Interviewer: The target is a plasmid stabilization protein from Burkholderiales.

Its sequence is: MSGNFKVRYTDEARNDLIELFDFLLQEAETIEDFDHAQDAIDTLRDEVEHRLGRAPFLYRKSSAGSVFQRELIIPLRGRGYVALYEIENAGTVTVLALRHQREDDYH

The starting minibinder is: SEEEIKELLKFIEEKIEENPSLNKKQKKFLKKVAKKYVKISPGEDEGDIKEELAPLLSRLIFIFELLDKNQ

Predicted structure:
Amino acid sequence: MSGNFKVRYTDEARNDLIELFDFLLQEAETIEDFDHAQDAIDTLRDEVEHRLGRAPFLYRKSSAGSVFQRELIIPLRGRGYVALYEIENAGTVTVLALRHQREDDYH
Amino acid sequence: SEEEIKELLKFIEEKIEENPSLNKKQKKFLKKVAKKYVKISPGEDEGDIKEELAPLLSRLIFIFELLDKNQ
């Protein structure tokens, strides 16, 4: 059963990834910063696909009251990210949004 | 020289614009990436910038293609 889920992204989630990368590049001052930003985004994508492709039911349901929405928290060195997703059916997970982890997410 | 680097950037931007697999937002973002890279690059040599920038853009295009195939 692990690895049996196809992970899809909405247009909003794909745009969110671009915006996350753009934020990291605004802070970049060196070629090393640029490389780190690219690695962070690639790692974020890989973690989302790996974790949700294997076992999307393991992560927390959204506190917003939707029974179908769940959140995956991905800590990356120095930053945290949140993937909002839902399980569409027995074989498909749809990522609805990606964002930076916020301070209120700790509560 | 600055002129050679400026011509390189223009060429790269044209190749990005011509790519049919990229949407408008992706094209705009990739052009922004290329401009940012040139601005912060420690190398003054066009050849050094070309060697480093081309793989970076290719990796981003590959990531966009991976995301699009999952629609």
């Amino acid at each position: 059963m692990s690895g049996n889920f196809k992970v899809r992204y909405t247009d909003e989630a794909r745009n969110d990834l671009i915006e996350l990368f753009d934020f990291l590049l605004q802070e970049a001052e060196t070629i090393e910063d640029f490389d780190h930003a690219q690695d962070a985004i690639d790692t974020l994508r890989d973690e989302v696909e790996h974790r949700l492709g294997r076992a999307p039911f393991l992560y927390r349901k959204s506190s917003a009251g939707s029974v179908f929405q769940r959140e995956l928290i991905i800590p990356l060195r120095g930053r945290g990210y949140v993937a909002l997703y839902e399980i569409e059916n027995a074989g498909t997970v749809t990522v609805l949004a990606l964002r930076h982890q916020r301070e209120d997410d700790y509560h | 020289s600055e002129e050679e680097i400026k011509e390189l950037l223009k060429f790269i931007e044209e190749k990005i614009e011509e790519n049919p697999s990229l949407n408008k937002k992706q094209k705009k973002f990739l052009k922004k990436v290329a401009k940012k890279y040139v601005k912060i690059s420690p190398g003054e040599d066009e050849g050094d910038i070309k060697e480093e920038l081309a793989p970076l853009l290719s990796r981003l295009i590959f990531i966009f293609e991976l995301l699009d195939k999952n629609q």

Designer: Every structure and change in binding here is predicted by a computational model, not measured.

Interviewer: What happens when the binder takes Lys36Ala, Arg59Glu and Leu60Lys together?

Designer: Predicted affinity decreases. In the parent sequence, Lys36 hydrogen-bonds to the backbone of target Leu25 and Ala28, Arg59 forms salt bridges with target Asp39 and Asp42, and Leu60 rests against target Phe21. Alanine cannot make those hydrogen bonds, and glutamate may repel the aspartates. The variant cannot be placed reliably on the target, however, and no single mutation can be blamed.

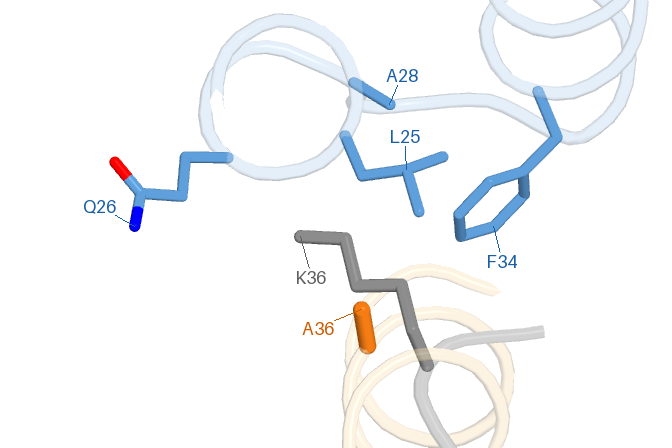
Binder Lys36Ala, with the old side chain gray, the new one orange, and target Leu25, Gln26, Ala28 and Phe34 blue. Each close-up shows one of several predicted models, with close polar atoms joined by dashes; only those that persist from model to model count as bonds in the text.

Interviewer: What about Phe29Ala, in the binder's second helix?

Designer: Predicted binding is weaker. Phe29 lies across target Ile18, Phe21, Asp22 and Leu25. The variant's binding mode is uncertain, but a methyl group probably leaves this largely hydrophobic patch uncovered.

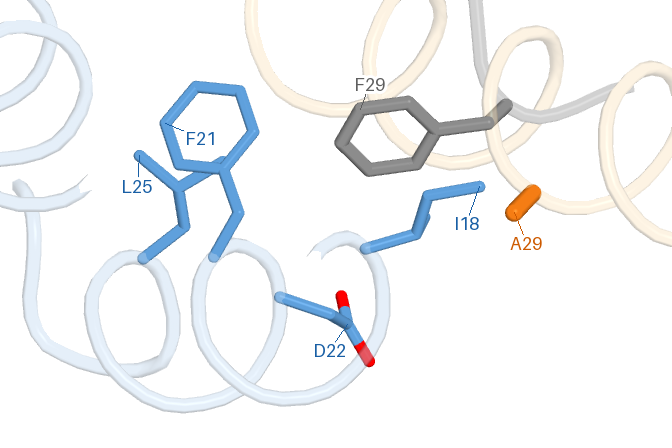
Binder Phe29Ala beside target Ile18, Phe21, Asp22 and Leu25.

Interviewer: And Phe29Glu with Val33Ala and Phe64Ile?

Designer: That variant is far inferior by the score, with no dependable structure. Besides removing the Phe29 ring, it shrinks binder Val33, which meets target Phe34, and binder Phe64, which meets target Ile18. Hydrophobic packing plausibly suffers at any or all of these sites.

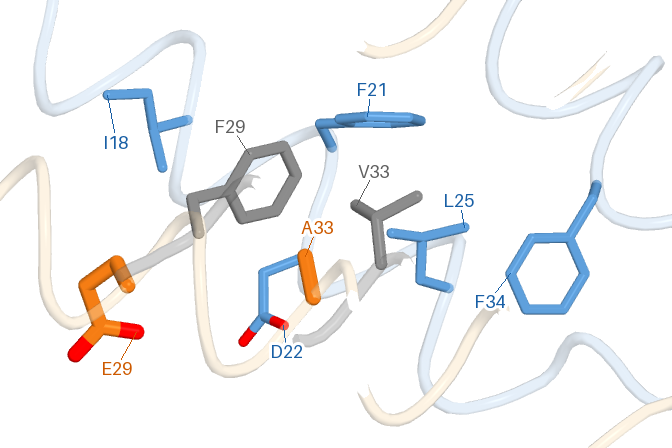
Binder Phe29Glu and Val33Ala with target Ile18, Phe21, Asp22, Leu25 and Phe34.

Interviewer: How does Asp68Glu fare, in the binder's third helix?

Designer: It is predicted to be harmless, but brings no gain and is not kept. Both acids form a salt bridge with target Arg14. The longer glutamate also leans against that arginine, apparently to little effect.

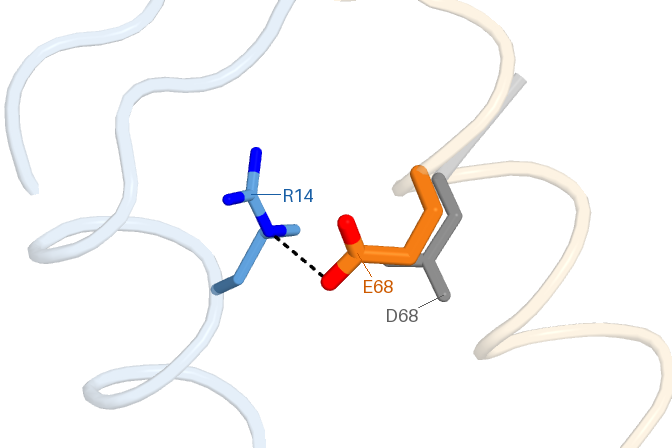
Binder Asp68Glu next to target Arg14.

Interviewer: What does Phe29Tyr do?

Designer: Predicted affinity decreases sharply. Tyrosine adds only a hydroxyl to the ring that covers target Ile18, Phe21, Asp22 and Leu25. No trustworthy arrangement emerges, so I can only infer that the site lacks room or a hydrogen-bonding partner for that group.

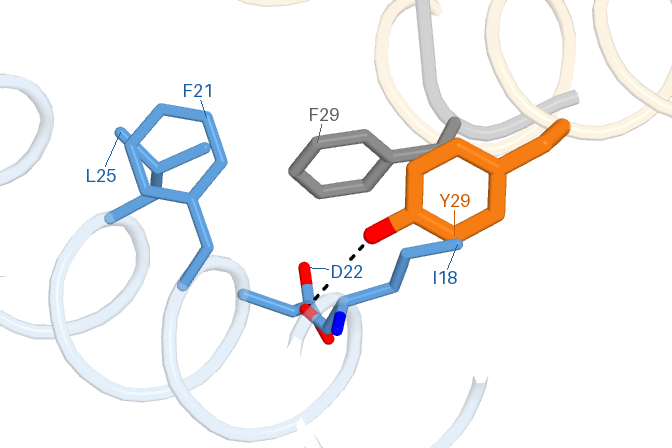
Binder Phe29Tyr among target Ile18, Phe21, Asp22 and Leu25.

Interviewer: And Leu67Arg, toward the binder's C-terminus?

Designer: It is predicted to be harmful. Leu67 nestles against target Tyr9, Arg14 and Arg45. An added positive charge could be repelled by those two arginines, although the modelled complex is too uncertain to show it.

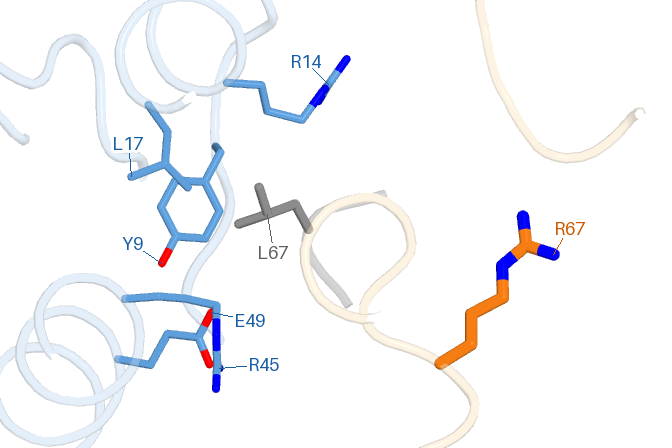
Binder Leu67Arg, overlaid on the parent's pose, with target Tyr9, Arg14, Leu17, Arg45 and Glu49.

Interviewer: Suppose Val33Gly, Arg59Tyr and Leu67Lys come together.

Designer: Predicted binding is much weaker, and the new contacts cannot be assigned. Glycine removes the side chain touching target Phe34 and may loosen the helix. Tyrosine cannot replace the salt bridges to target Asp39 and Asp42, and lysine would bring positive charge toward target Arg14 and Arg45. Any of these could contribute.

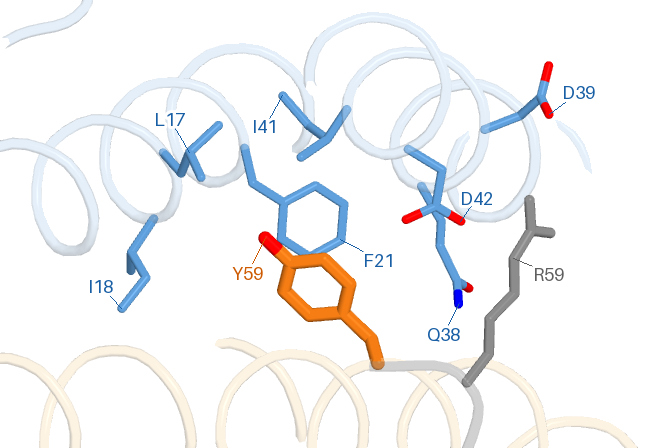
Binder Arg59Tyr with target residues including Gln38, Asp39, Ile41 and Asp42.

Interviewer: What about Ile63Phe, in the third helix?

Designer: Predicted affinity increases greatly. Ile63 touches target Asp42 and Arg45, and phenylalanine keeps both contacts while reaching target Ile41. The larger ring seems to fill hydrophobic space that isoleucine leaves open. This variant becomes the parent sequence.

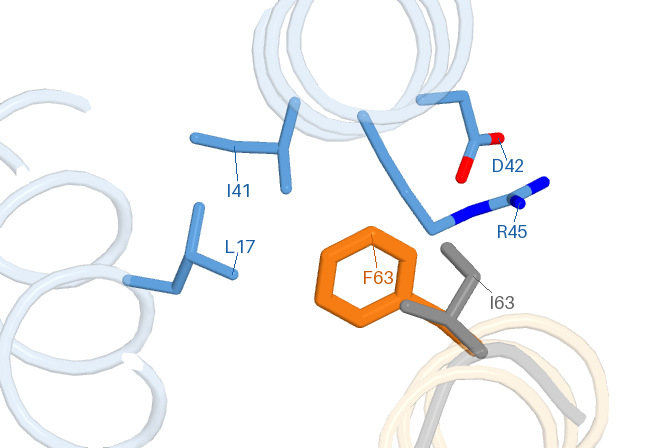
Binder Ile63Phe with target Leu17, Ile41, Asp42 and Arg45.

Interviewer: On that background, what does Leu60Glu do?

Designer: It is predicted to be very damaging. Binder position 60 gives up its contact with target Phe21 and gains a salt bridge to target Arg45, but sits close to the like charge of target Asp42. Other contacts shift too, with binder Phe29 losing target Leu25. In this setting, the bridge apparently fails to repay the repulsion and lost packing.

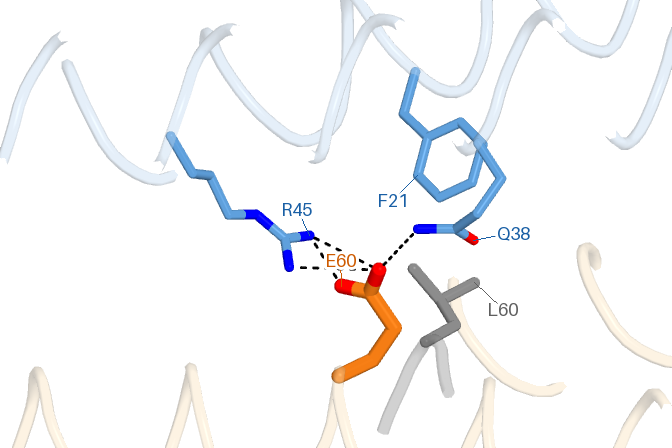
Binder Leu60Glu near target Phe21, Gln38 and Arg45.

Interviewer: And Leu56Lys, one helical turn away?

Designer: Predicted binding is stronger. Like leucine, lysine lies against target Phe34, and its backbone still hydrogen-bonds to target Gln38. Its charged tip adds a salt bridge with target Asp35, the likely source of the gain, though some packing by the binder's second helix also shifts. Lys56 joins Phe63 in the parent sequence.

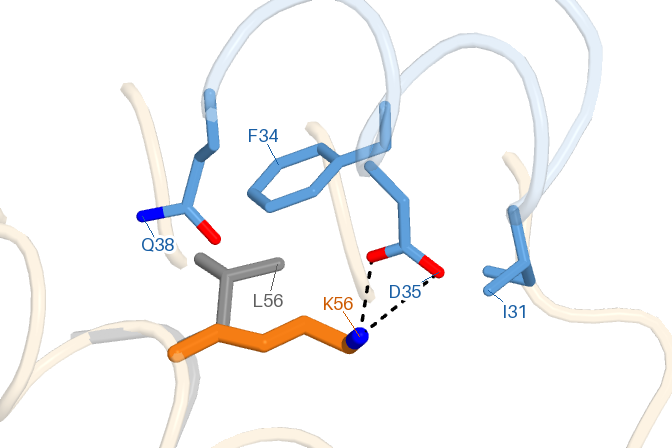
Binder Leu56Lys with target Ile31, Phe34, Asp35 and Gln38.

Interviewer: How do Lys32Pro, Phe64Asp and Leu66Asn fare together?

Designer: By the score, the variant is far inferior. Proline loses the salt bridge from Lys32 to target Asp22 and may distort the helix. Asp64 trades packing against target Ile18 for a salt bridge with target Arg14, while Asn66 only grazes target Arg45, where Leu66 rests in the parent. Their separate costs are unknown.

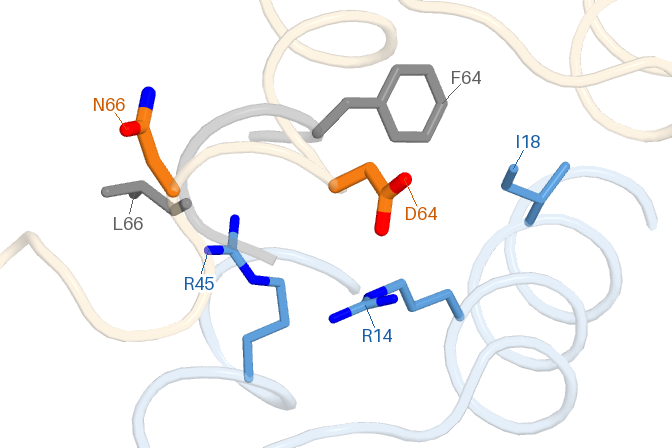
Binder Phe64Asp and Leu66Asn beside target Arg14, Ile18 and Arg45.

Interviewer: What about Phe29Trp, Val33Thr and Leu60Lys?

Designer: Predicted affinity decreases steeply, and no reliable complex emerges. In the parent, these residues together cover target Ile18, Phe21, Asp22, Leu25 and Phe34. Tryptophan may be too bulky, threonine too polar or lysine poorly accommodated, but the combination cannot tell us which.

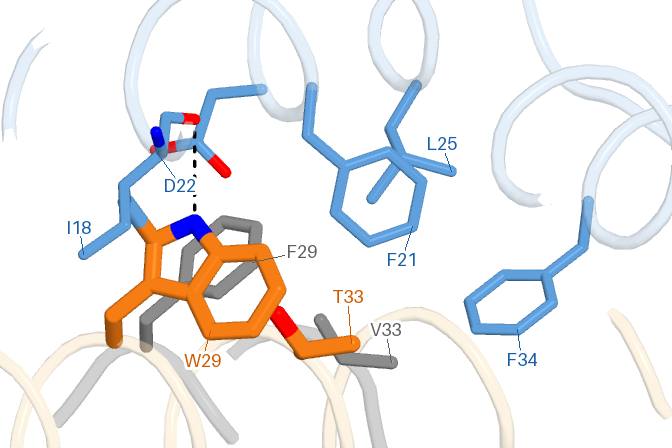
Binder Phe29Trp and Val33Thr with target Ile18, Phe21, Asp22, Leu25 and Phe34.

Interviewer: And Lys36Glu alone?

Designer: It is predicted to be very harmful. Lys36 donates hydrogen bonds to the backbone of target Leu25 and Ala28, whereas glutamate finds no lasting contact. The lysine probably caps exposed carbonyls at the end of a target helix, which a carboxylate cannot do.

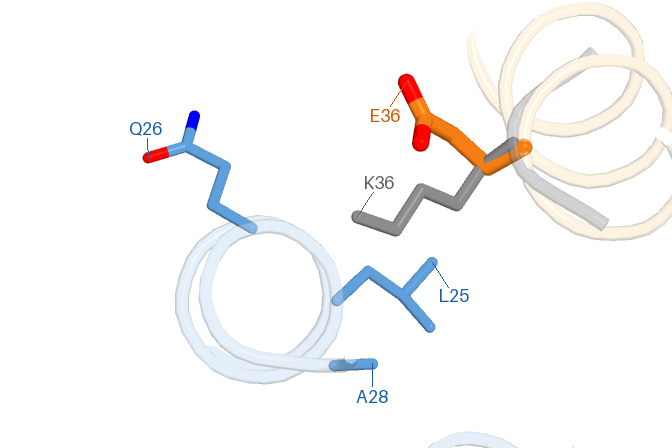
Binder Lys36Glu near target Leu25, Gln26 and Ala28.

Interviewer: What happens with Lys56Trp?

Designer: It is predicted to be tolerated, with essentially no change. Tryptophan loses the salt bridge to target Asp35, but spreads over target Phe21, Leu25 and Phe34 and hydrogen-bonds to the Phe34 backbone. Meanwhile, binder Val33 loses touch with that phenylalanine. Gains and losses seem to cancel, and the parent keeps Lys56.

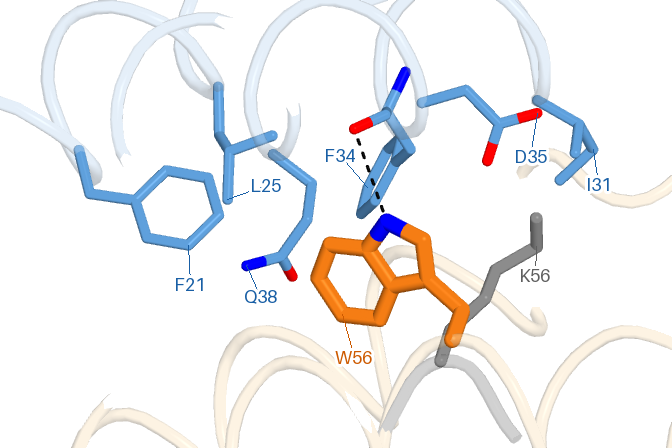
Binder Lys56Trp with target Phe21, Leu25, Ile31, Phe34, Asp35 and Gln38.

Interviewer: How about Phe64His?

Designer: Predicted binding is far weaker. Histidine still touches target Ile18, so the local contacts do not explain the drop. Its smaller, more polar ring may cover that residue less well. Binder Asn70 also loses its hydrogen bonds to the backbone of target Tyr9 and to target Glu49, which may contribute.

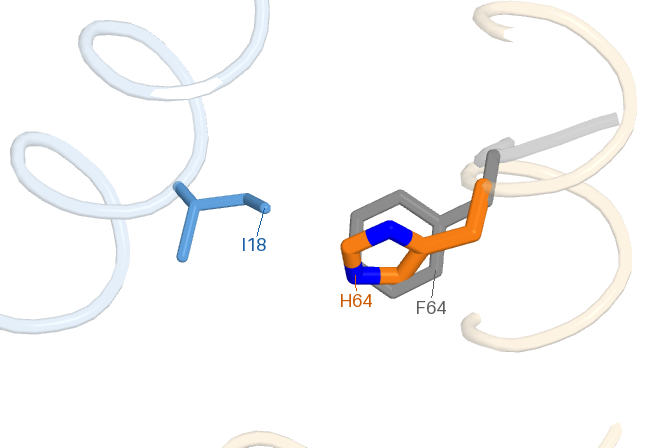
Binder Phe64His beside target Ile18.

Interviewer: And Phe63Tyr?

Designer: Predicted affinity decreases greatly. Phe63 contacts target Ile41, Asp42 and Arg45, but tyrosine retains only Arg45. Further along, binder Leu67 loses target Arg45 and binder Asn70 loses target Tyr9. The hydroxyl may keep the ring from settling in and so disturb the end of the helix.

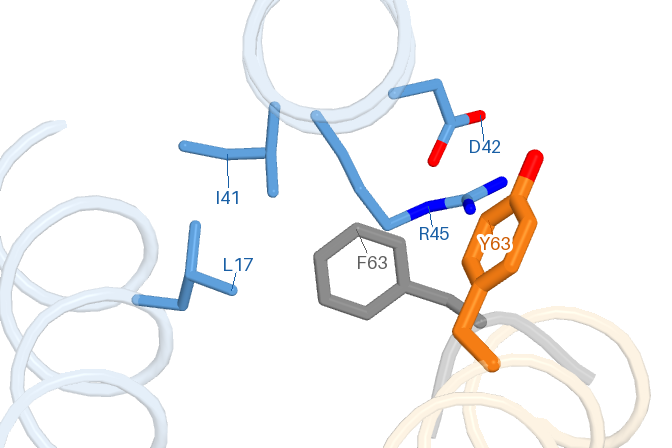
Binder Phe63Tyr with target Leu17, Ile41, Asp42 and Arg45.

Interviewer: What comes of Glu18Asn, Leu60Glu and Asp68Asn together?

Designer: The combination is predicted to be advantageous, and all three are kept. Binder position 18, in the first helix, has no persistent target contact before or after. Asn68 gives up the salt bridge with target Arg14 and only brushes it. Glu60 again pairs with target Arg45 near target Asp42, but now preserves the contact with target Phe21 and hydrogen-bonds to target Gln38.

Leu60Glu alone is predicted to be very damaging in the earlier parent, so context seems to matter. Having Lys56 and removing two acids might make a new negative charge easier to accept against this acidic surface, but no variant isolates the cause.

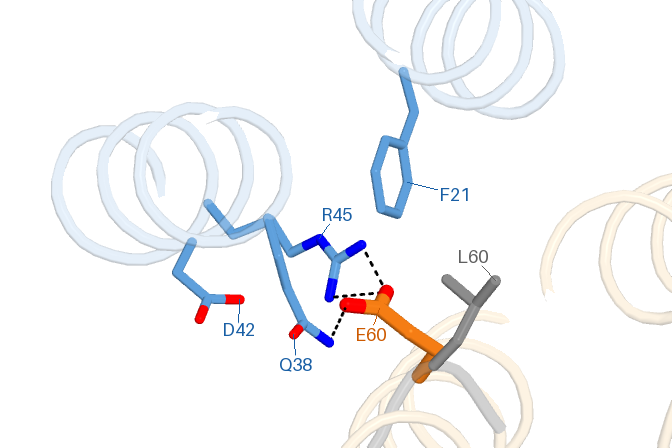
Binder Leu60Glu among target Phe21, Gln38, Asp42 and Arg45.

Interviewer: Which design is best overall?

Designer: That variant, which is far superior to the start by the score. It carries Glu18Asn, Leu56Lys, Leu60Glu, Ile63Phe and Asp68Asn, and its interface is modelled with confidence.

Its sequence is: SEEEIKELLKFIEEKIENNPSLNKKQKKFLKKVAKKYVKISPGEDEGDIKEELAPKLSREIFFFELLNKNQ

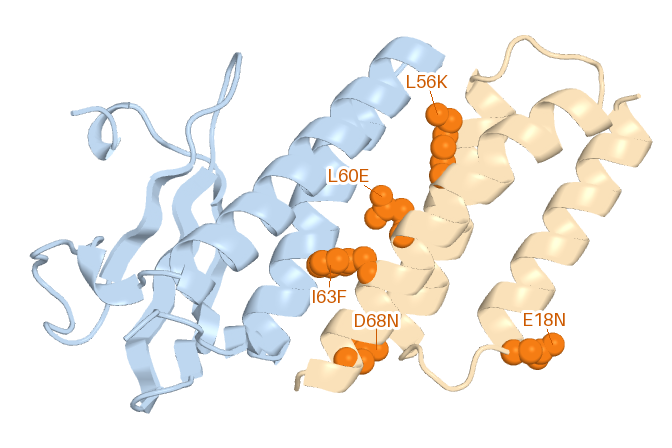
The whole complex, with the target pale blue, the binder pale orange and side chains that differ from the start as orange spheres.

Interviewer: So what does this target want from a binder?

Designer: The predictions favor a hydrophobic core of three binder phenylalanines. Phe29 covers target Ile18, Phe21 and Leu25, Phe64 meets target Ile18, and Phe63 lies against target Leu17 and Arg45 in the best design. Binder Val33, Tyr37 and Ile40 extend the packing around target Phe34, though their individual worth is untested, and Leu67 rests on target Tyr9 and Arg14.

Around that core, they favor positive side chains: Lys36 for the target backbone at Leu25 and Ala28, and Lys56 for target Asp35, although tryptophan serves about as well at 56. Binder Lys32 and Arg59 pair with target Asp22 and Asp42, but are only ever changed alongside other residues. Position 60 takes leucine or, depending on its surroundings, glutamate, and position 68 need not be acidic.

The predictions argue against shrinking Phe29, reversing the charge at 36 or placing a positive charge at 67. They also strongly disfavor polar rings in the core, even ones as close to phenylalanine as tyrosine at 29 or 63 and histidine at 64.